# Minibinder substitutions against a Clostridium nuclease domain protein

The target was the Phage-Barnase-EndoU-ColicinE5/D-RelE like nuclease 3 domain-containing protein from Clostridium.

Target sequence: MVDLKRYHRIGRIPKGVSAIVGFTYSGNVYASPGVLKHIRKRHSKQLSKKILCNLESTIKDIIQSPHFVGVNVSSKGVSLELIKKIDLPILLALDIDKKQNYIYVASMYPISSSKVENRIHNGKLMKIKF

Starting binder sequence: PPPMFRMLFRQLLRLARRVGRSSLFRSPAEEADDASLSPAAREVRDYRRVLREFFGPHFEAELAALA

Computed backbone of the complex, before any changes:
Amino acid sequence: MVDLKRYHRIGRIPKGVSAIVGFTYSGNVYASPGVLKHIRKRHSKQLSKKILCNLESTIKDIIQSPHFVGVNVSSKGVSLELIKKIDLPILLALDIDKKQNYIYVASMYPISSSKVENRIHNGKLMKIKF
Amino acid sequence: PPPMFRMLFRQLLRLARRVGRSSLFRSPAEEADDASLSPAAREVRDYRRVLREFFGPHFEAELAALA
């Protein structure tokens, strides 16, 4: 069980994303206290200085207006992938807690344009029309 | 039905082809014992459970259309 008192709301999933995916929990997206540090530690060499200096606002921007959405299913549940082309394609990974009906930031990292195109071709990513 | 759900349901059908189409319709009682299921059958069961849990009405509608 996740303790939301230590998390802060960082955004809300747009209706355009919800329409493509076909489920709507609260739509609120939360960020744990350590997730920005995790992103910096794991991905600082891969992200531009502009993004690294503006991590939270970049996360908010991707949530508010992503270009593409994907969904991953595992034995544990469903996760969301929001992609926005900024300097390069950036993937924001979101995990869904179905029991508590909220979404939280898991990670953020770049993804190659060829991977984006392959996933679109295979139907694993879909363009969002606002 | 939502386009992402349609893609996910298609993936479930692909998984079920390796086990047999009837694996889509098995009851919880038929699948209660992990040891009696192949790894592929467990994957179908888990994927089906997750899709039902997260996409309920869409999942039930698509499953009924196959029956």

All structures and binding effects described here came from computation rather than measurement.

## Round 1: Q11L and G56P

With Q11L in helix 1 and G56P in helix 3, the design was expected to be a much weaker binder than the parent sequence, initially the starting design. Neither original residue had a stable target contact, yet the variant could not be placed reliably. Proline may have distorted helix 3 beside the binder's interface residues F54 and F55.

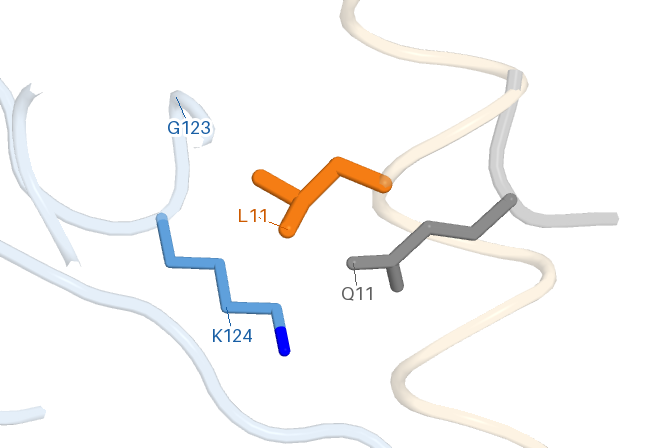
Q11L near target G123 and K124, with the old side chain gray, the new one orange and target residues blue. Throughout, dashed lines are the polar contacts of just the one model drawn; some don't hold up in repeat predictions, and the text doesn't count them.

## Round 2: E53M and F54L

E53M and F54L, neighbors in helix 3, gave a far weaker predicted binder. The binder's E53 had rested against target K98, while its F54 ring reached target Y25, G77, V78, I96 and K98. No dependable complex emerged, perhaps because a charge and a broad aromatic surface disappeared together.

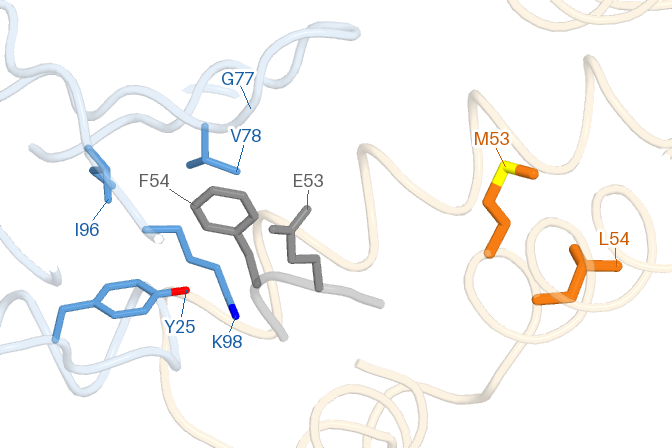
F54L and E53M with target Y25, G77, V78, I96 and K98.

## Round 3: P2N and F54L

Pairing F54L with P2N, in the N-terminal loop, was expected to make a weaker binder. The asparagine traded proline's contact with target G22 for a hydrogen bond to the target's I20 backbone. Leucine kept only V78 of the ring's partners, and the binder's F55 lost target V21 and F23. The new bond apparently could not offset the thinner hydrophobic packing.

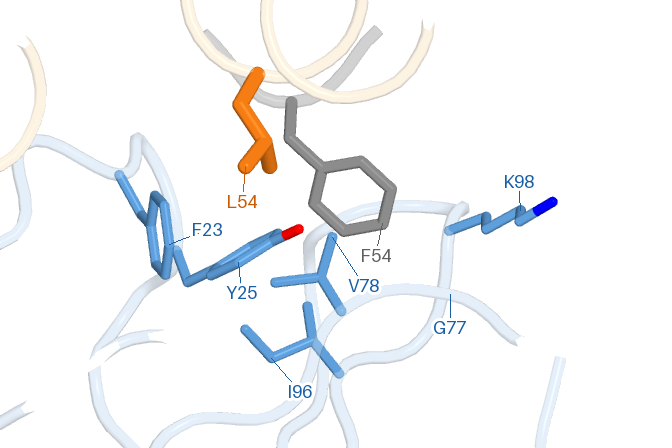
F54L with target F23, Y25, G77, V78, I96 and K98.

## Round 4: Y47F and E53A

A much weaker binder was predicted for Y47F with E53A. These helix 3 positions had touched target V73 and K98, respectively, and the variant's placement was uncertain. Phenylalanine retained the ring but dropped the hydroxyl, while alanine removed an acid beside a target lysine; either loss could have mattered.

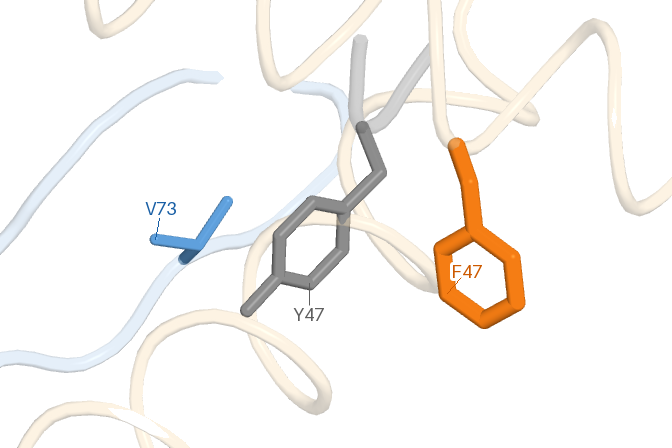
Y47F beside target V73.

## Round 5: F5I and F54L

The F5I and F54L variant was expected to be a far weaker binder. In helix 1, F5 had only grazed target I20 and V21, whereas F54 had lain broadly against the target. With both rings replaced, no trustworthy binding mode remained. All three pairings of F54L had lost ground, suggesting that leucine fitted poorly, though it was never tested alone.

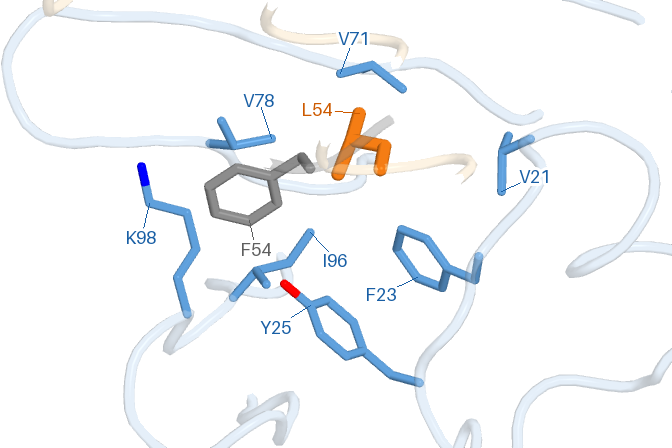
F54L among target V21, F23, Y25, V71, V78, I96 and K98.

## Round 6: Y47S and F55A

Y47S and F55A also produced a much weaker predicted binder. The binder's Y47 had covered target V73, and its F55 had met target V21 and F23. Serine and alanine were probably too short to bury those hydrophobic residues, and the complex could not be modelled with confidence.

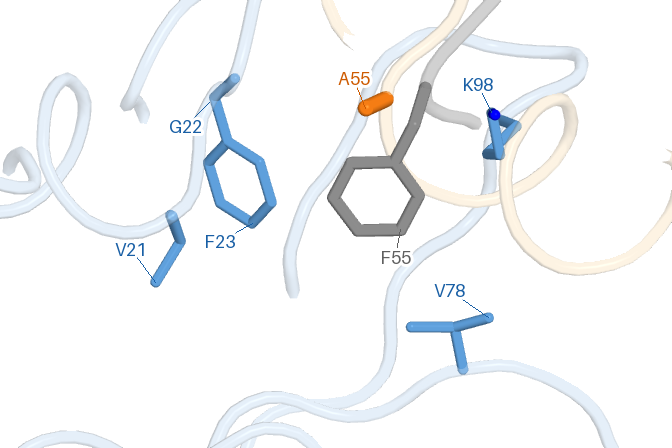
F55A with target V21, G22, F23, V78 and K98.

## Round 7: S36G and A40L

With S36G in a loop and A40L in helix 3, the design was expected to be about as strong a binder as the parent sequence. Neither position engaged the target steadily before or after. Target V21 merely exchanged the binder's F55 for its M4, and the starting design stayed in place.

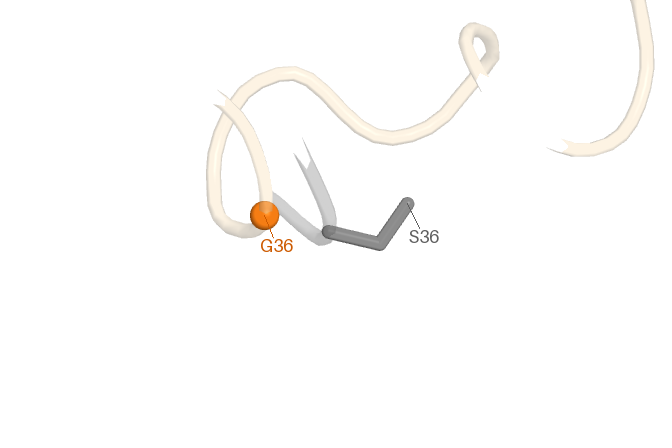
S36G, with no target residue close enough to be drawn.

## Round 8: D46H and F54V

D46H and F54V, both in helix 3, were expected to yield a stronger binder, and the variant became the parent sequence. Aspartate had touched target S75; histidine only brushed target N72 and K124. Valine kept target V78, gave up the ring's other partners and met target F23 and V71, a nonpolar patch suited to a compact hydrophobic side chain.

The binder also shifted. Its E43 formed a salt bridge with target K124, its Q11 reached target N122 and its P2 met target V21, while its L8 left target V71 and V73. This reseating may explain the gain, but neither substitution could be credited separately.

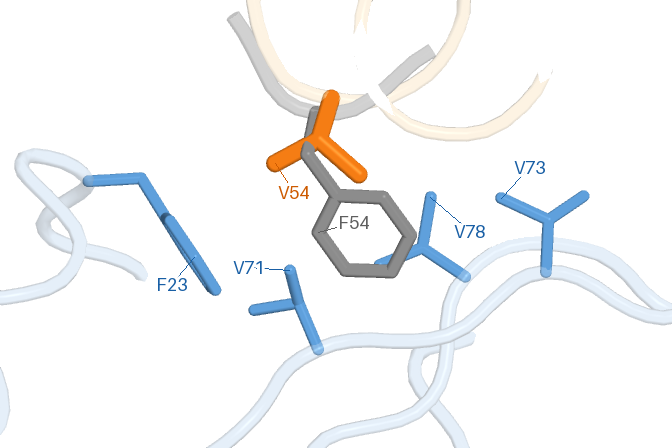
F54V with target F23, V71, V73 and V78.

## Round 9: E43K and E53F

Introducing E43K and E53F into helix 3 made for a far weaker predicted binder. In the new parent sequence, E43 had paired with target K124, and E53 had touched target V73 and made a backbone hydrogen bond to target K98. The variant had no convincing placement, plausibly because lysine at 43 turned attraction into repulsion.

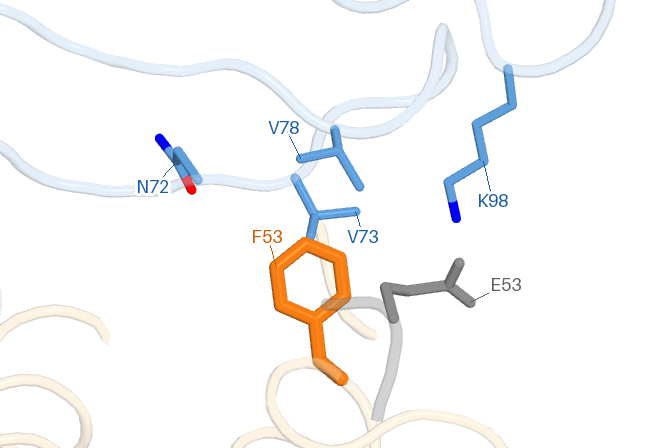
E53F with target N72, V73, V78 and K98.

## Round 10: Q11K and V50A

The design carrying Q11K and V50A was expected to be a much weaker binder. Lysine lost glutamine's contact with target N122. In helix 3, valine had sat against target V73, but alanine scarcely reached V73 or V78. The binder moved, breaking its E43 salt bridge and the hydrogen bond from its Y47 to the target's N122 backbone, which probably outweighed fresh helix 1 contacts.

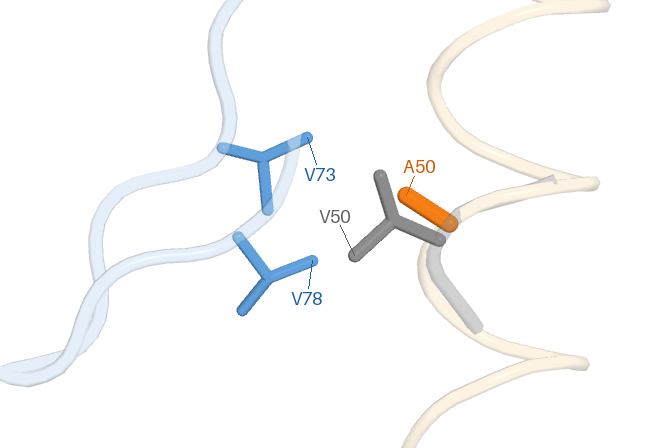
V50A near target V73 and V78.

## Round 11: Q11L and V54E

For Q11L with V54E, the prediction was again a far weaker binder. Leucine touched target K124 instead of N122. Glutamate kept target F23 and gained a hydrogen bond to target Y25 and a salt bridge with target K98, but abandoned target V71 and V78. The binder shifted, and its M4 left target V69 and M126. The polar gains seemingly did not repay the lost hydrophobic contacts.

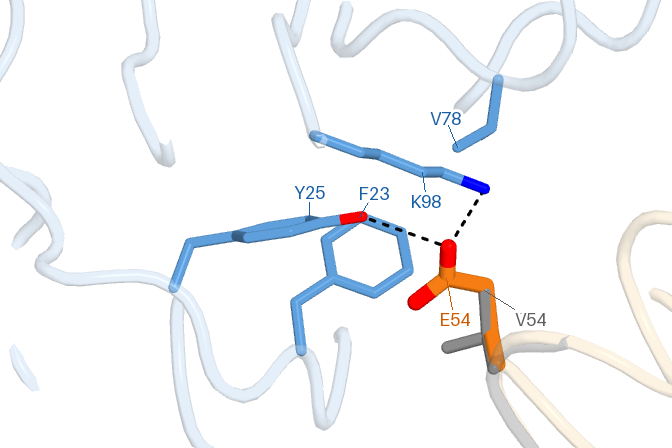
V54E with target F23, Y25, V78 and K98.

## Round 12: R49M and V54I

R49M and V54I together were expected to give a much weaker binder. In helix 3, R49 had made only glancing contact with target V73, while V54 had nestled against target F23, V71 and V78. No reliable complex was found. Isoleucine's extra carbon may have fitted badly, although losing arginine's charge could also have contributed.

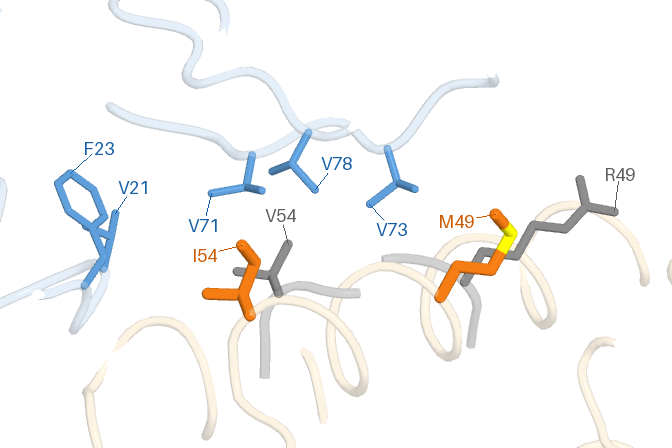
V54I and R49M with target V21, F23, V71, V73 and V78.

## Round 13: S22A and A40L

A stronger binder was predicted when S22A in helix 2 accompanied A40L, and both were carried forward in the parent sequence. Neither position had a lasting target contact before or after, so contacts did not explain the gain. Alanine favors helices more than serine does and may have steadied the fold. A40L had shown no benefit in round 7, but with a different partner and parent sequence.

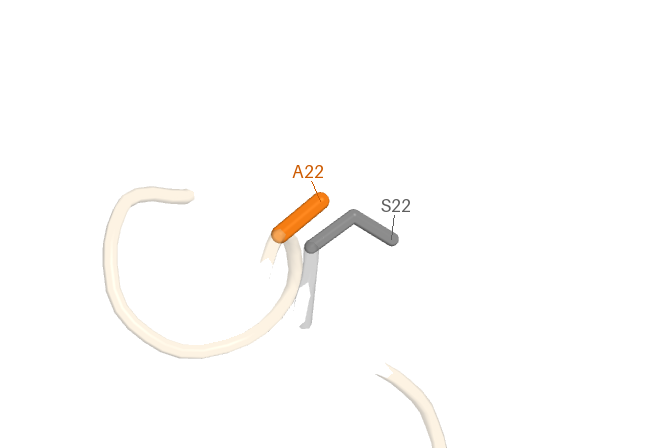
S22A, with no target residue near enough to be shown.

## Round 14: M7P and E53R

M7P with E53R left a design expected to be a far weaker binder. The binder's M7 had lain against target G123 and its E53 against target V73, and the variant's position was unresolved. Proline probably disrupted helix 1, while arginine may have been repelled by nearby target K98.

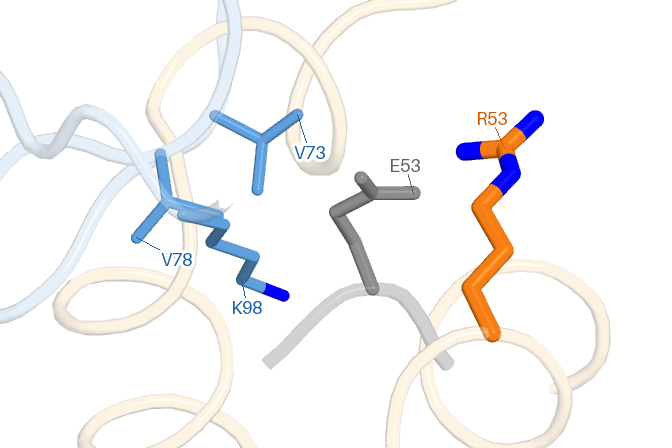
E53R with target V73, V78 and K98.

## Round 15: M7F and V54I

Combining M7F and V54I led to a much weaker predicted binder. Phenylalanine kept target G123 and added target M126, which the binder's P3 lost. Isoleucine held target V78 but touched V71 in place of F23. These modest exchanges did not clearly explain so large a drop, though a second setback with V54I hinted at a shape-sensitive site.

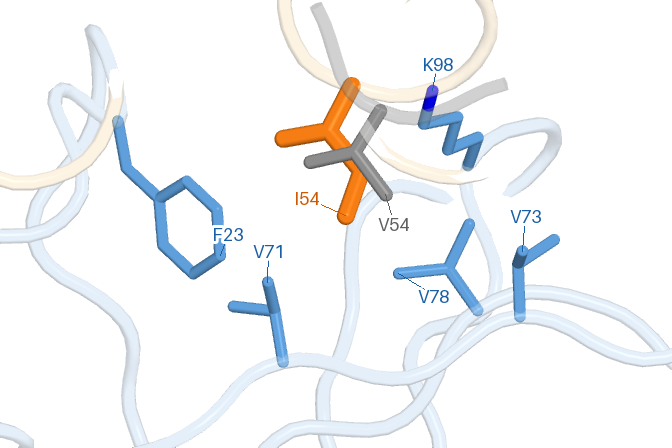
V54I with target F23, V71, V73, V78 and K98.

## Round 16: P3E and Q11E

Two helix 1 substitutions, P3E and Q11E, were expected to make a far weaker binder. Glutamate at 3 kept target M126 but lost proline's contact with target I20. Glutamate at 11 no longer held target N122, and the binder's M7 came away from target G123. The added charges appeared to suit this largely uncharged surface poorly.

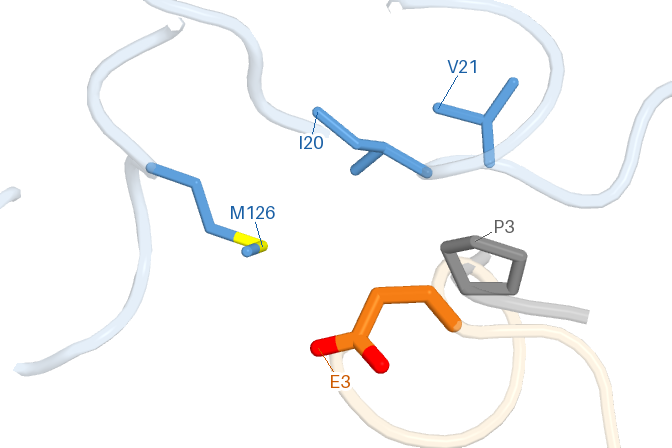
P3E with target I20, V21 and M126.

## Round 17: V50I and E53W

The variant with V50I and E53W was expected to be a weaker binder. Isoleucine preserved valine's contact with target V73. Tryptophan also kept V73 and spread to target G77, V78 and K98. The added contacts did not account for the decline; crowding or the missing negative charge might have.

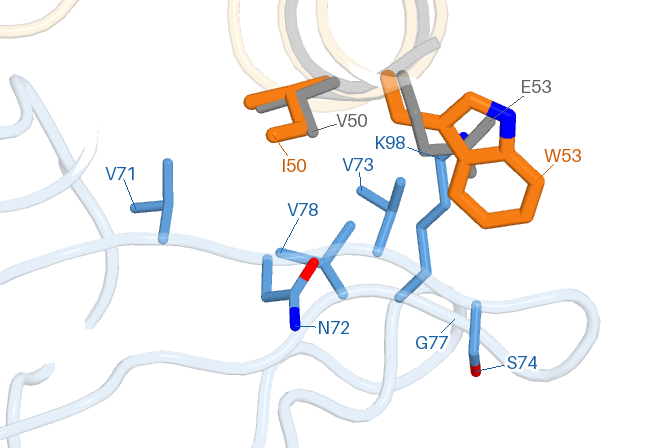
E53W and V50I with target V71, N72, V73, S74, G77, V78 and K98.

## Round 18: R49Y and E53D

With R49Y and E53D, the predicted result was a much weaker binder. Both original residues had touched target V73, R49 only faintly, and the variant could not be docked convincingly. Aspartate kept the charge but is shorter and less favorable in helices, while tyrosine put a bulky ring one turn away.

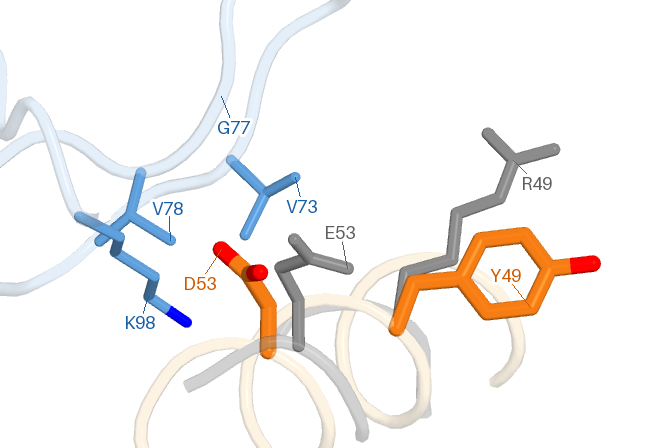
E53D and R49Y with target V73, G77, V78 and K98.

## Round 19: M7N and E53D

M7N and E53D were likewise expected to produce a far weaker binder. The longer original side chains had reached target G123 and V73, respectively, and their short polar replacements left the binding mode uncertain. Both E53D variants had fared badly, suggesting that charge alone was insufficient at 53.

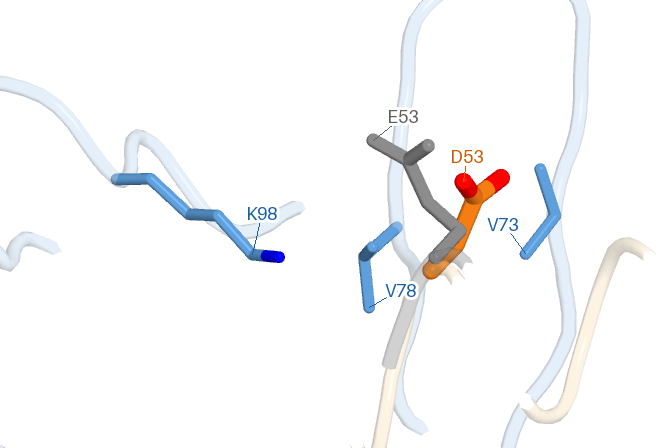
E53D with target V73, V78 and K98.

## The resulting design

The best design came from round 13 and carried S22A, A40L, D46H and F54V. It was expected to be a far stronger binder than the starting design, and its interface was modelled with confidence.

Final binder sequence: PPPMFRMLFRQLLRLARRVGRASLFRSPAEEADDASLSPLAREVRHYRRVLREVFGPHFEAELAALA

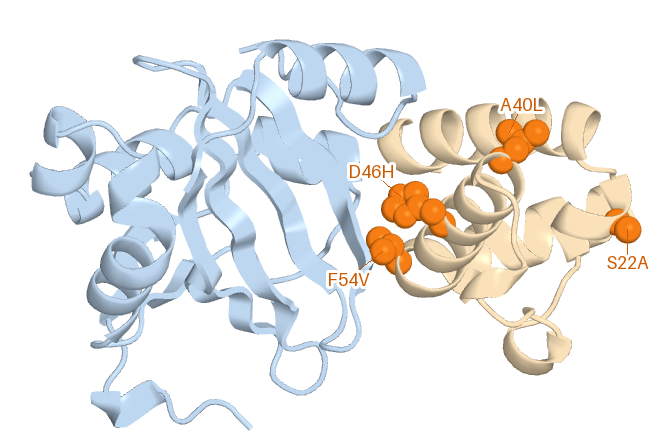
The whole final complex, with the target pale blue, the binder pale orange and side chains that differ from the start as orange spheres.

## What the target wanted

The predictions favored a mostly hydrophobic interface built from helices 1 and 3. The binder's P2 met target V21 and G22, and its P3 covered target I20 and M126. Its M4, never substituted, touched target I20, V69 and M126 and shared a backbone hydrogen bond with I20. Flexible M7 and neutral Q11 lay against target G123 and N122, respectively.

In helix 3, the favored arrangement had an acid at 43 for target K124 and tyrosine at 47, which leaned on K124 and hydrogen-bonded to the target's N122 backbone. Valine at 50 and glutamate at 53 met target V73. Compact valine at 54, introduced alongside H46, fitted against target F23 and V78.

The predictions argued against new prolines in these helices, a positive charge at 43, alanine at 50, and leucine, isoleucine or glutamate at 54. Every variant that replaced M7, Q11, Y47 or E53 was also expected to be a weaker binder, even when it gained contacts. Because substitutions always came in pairs, these single-position preferences remained inferences.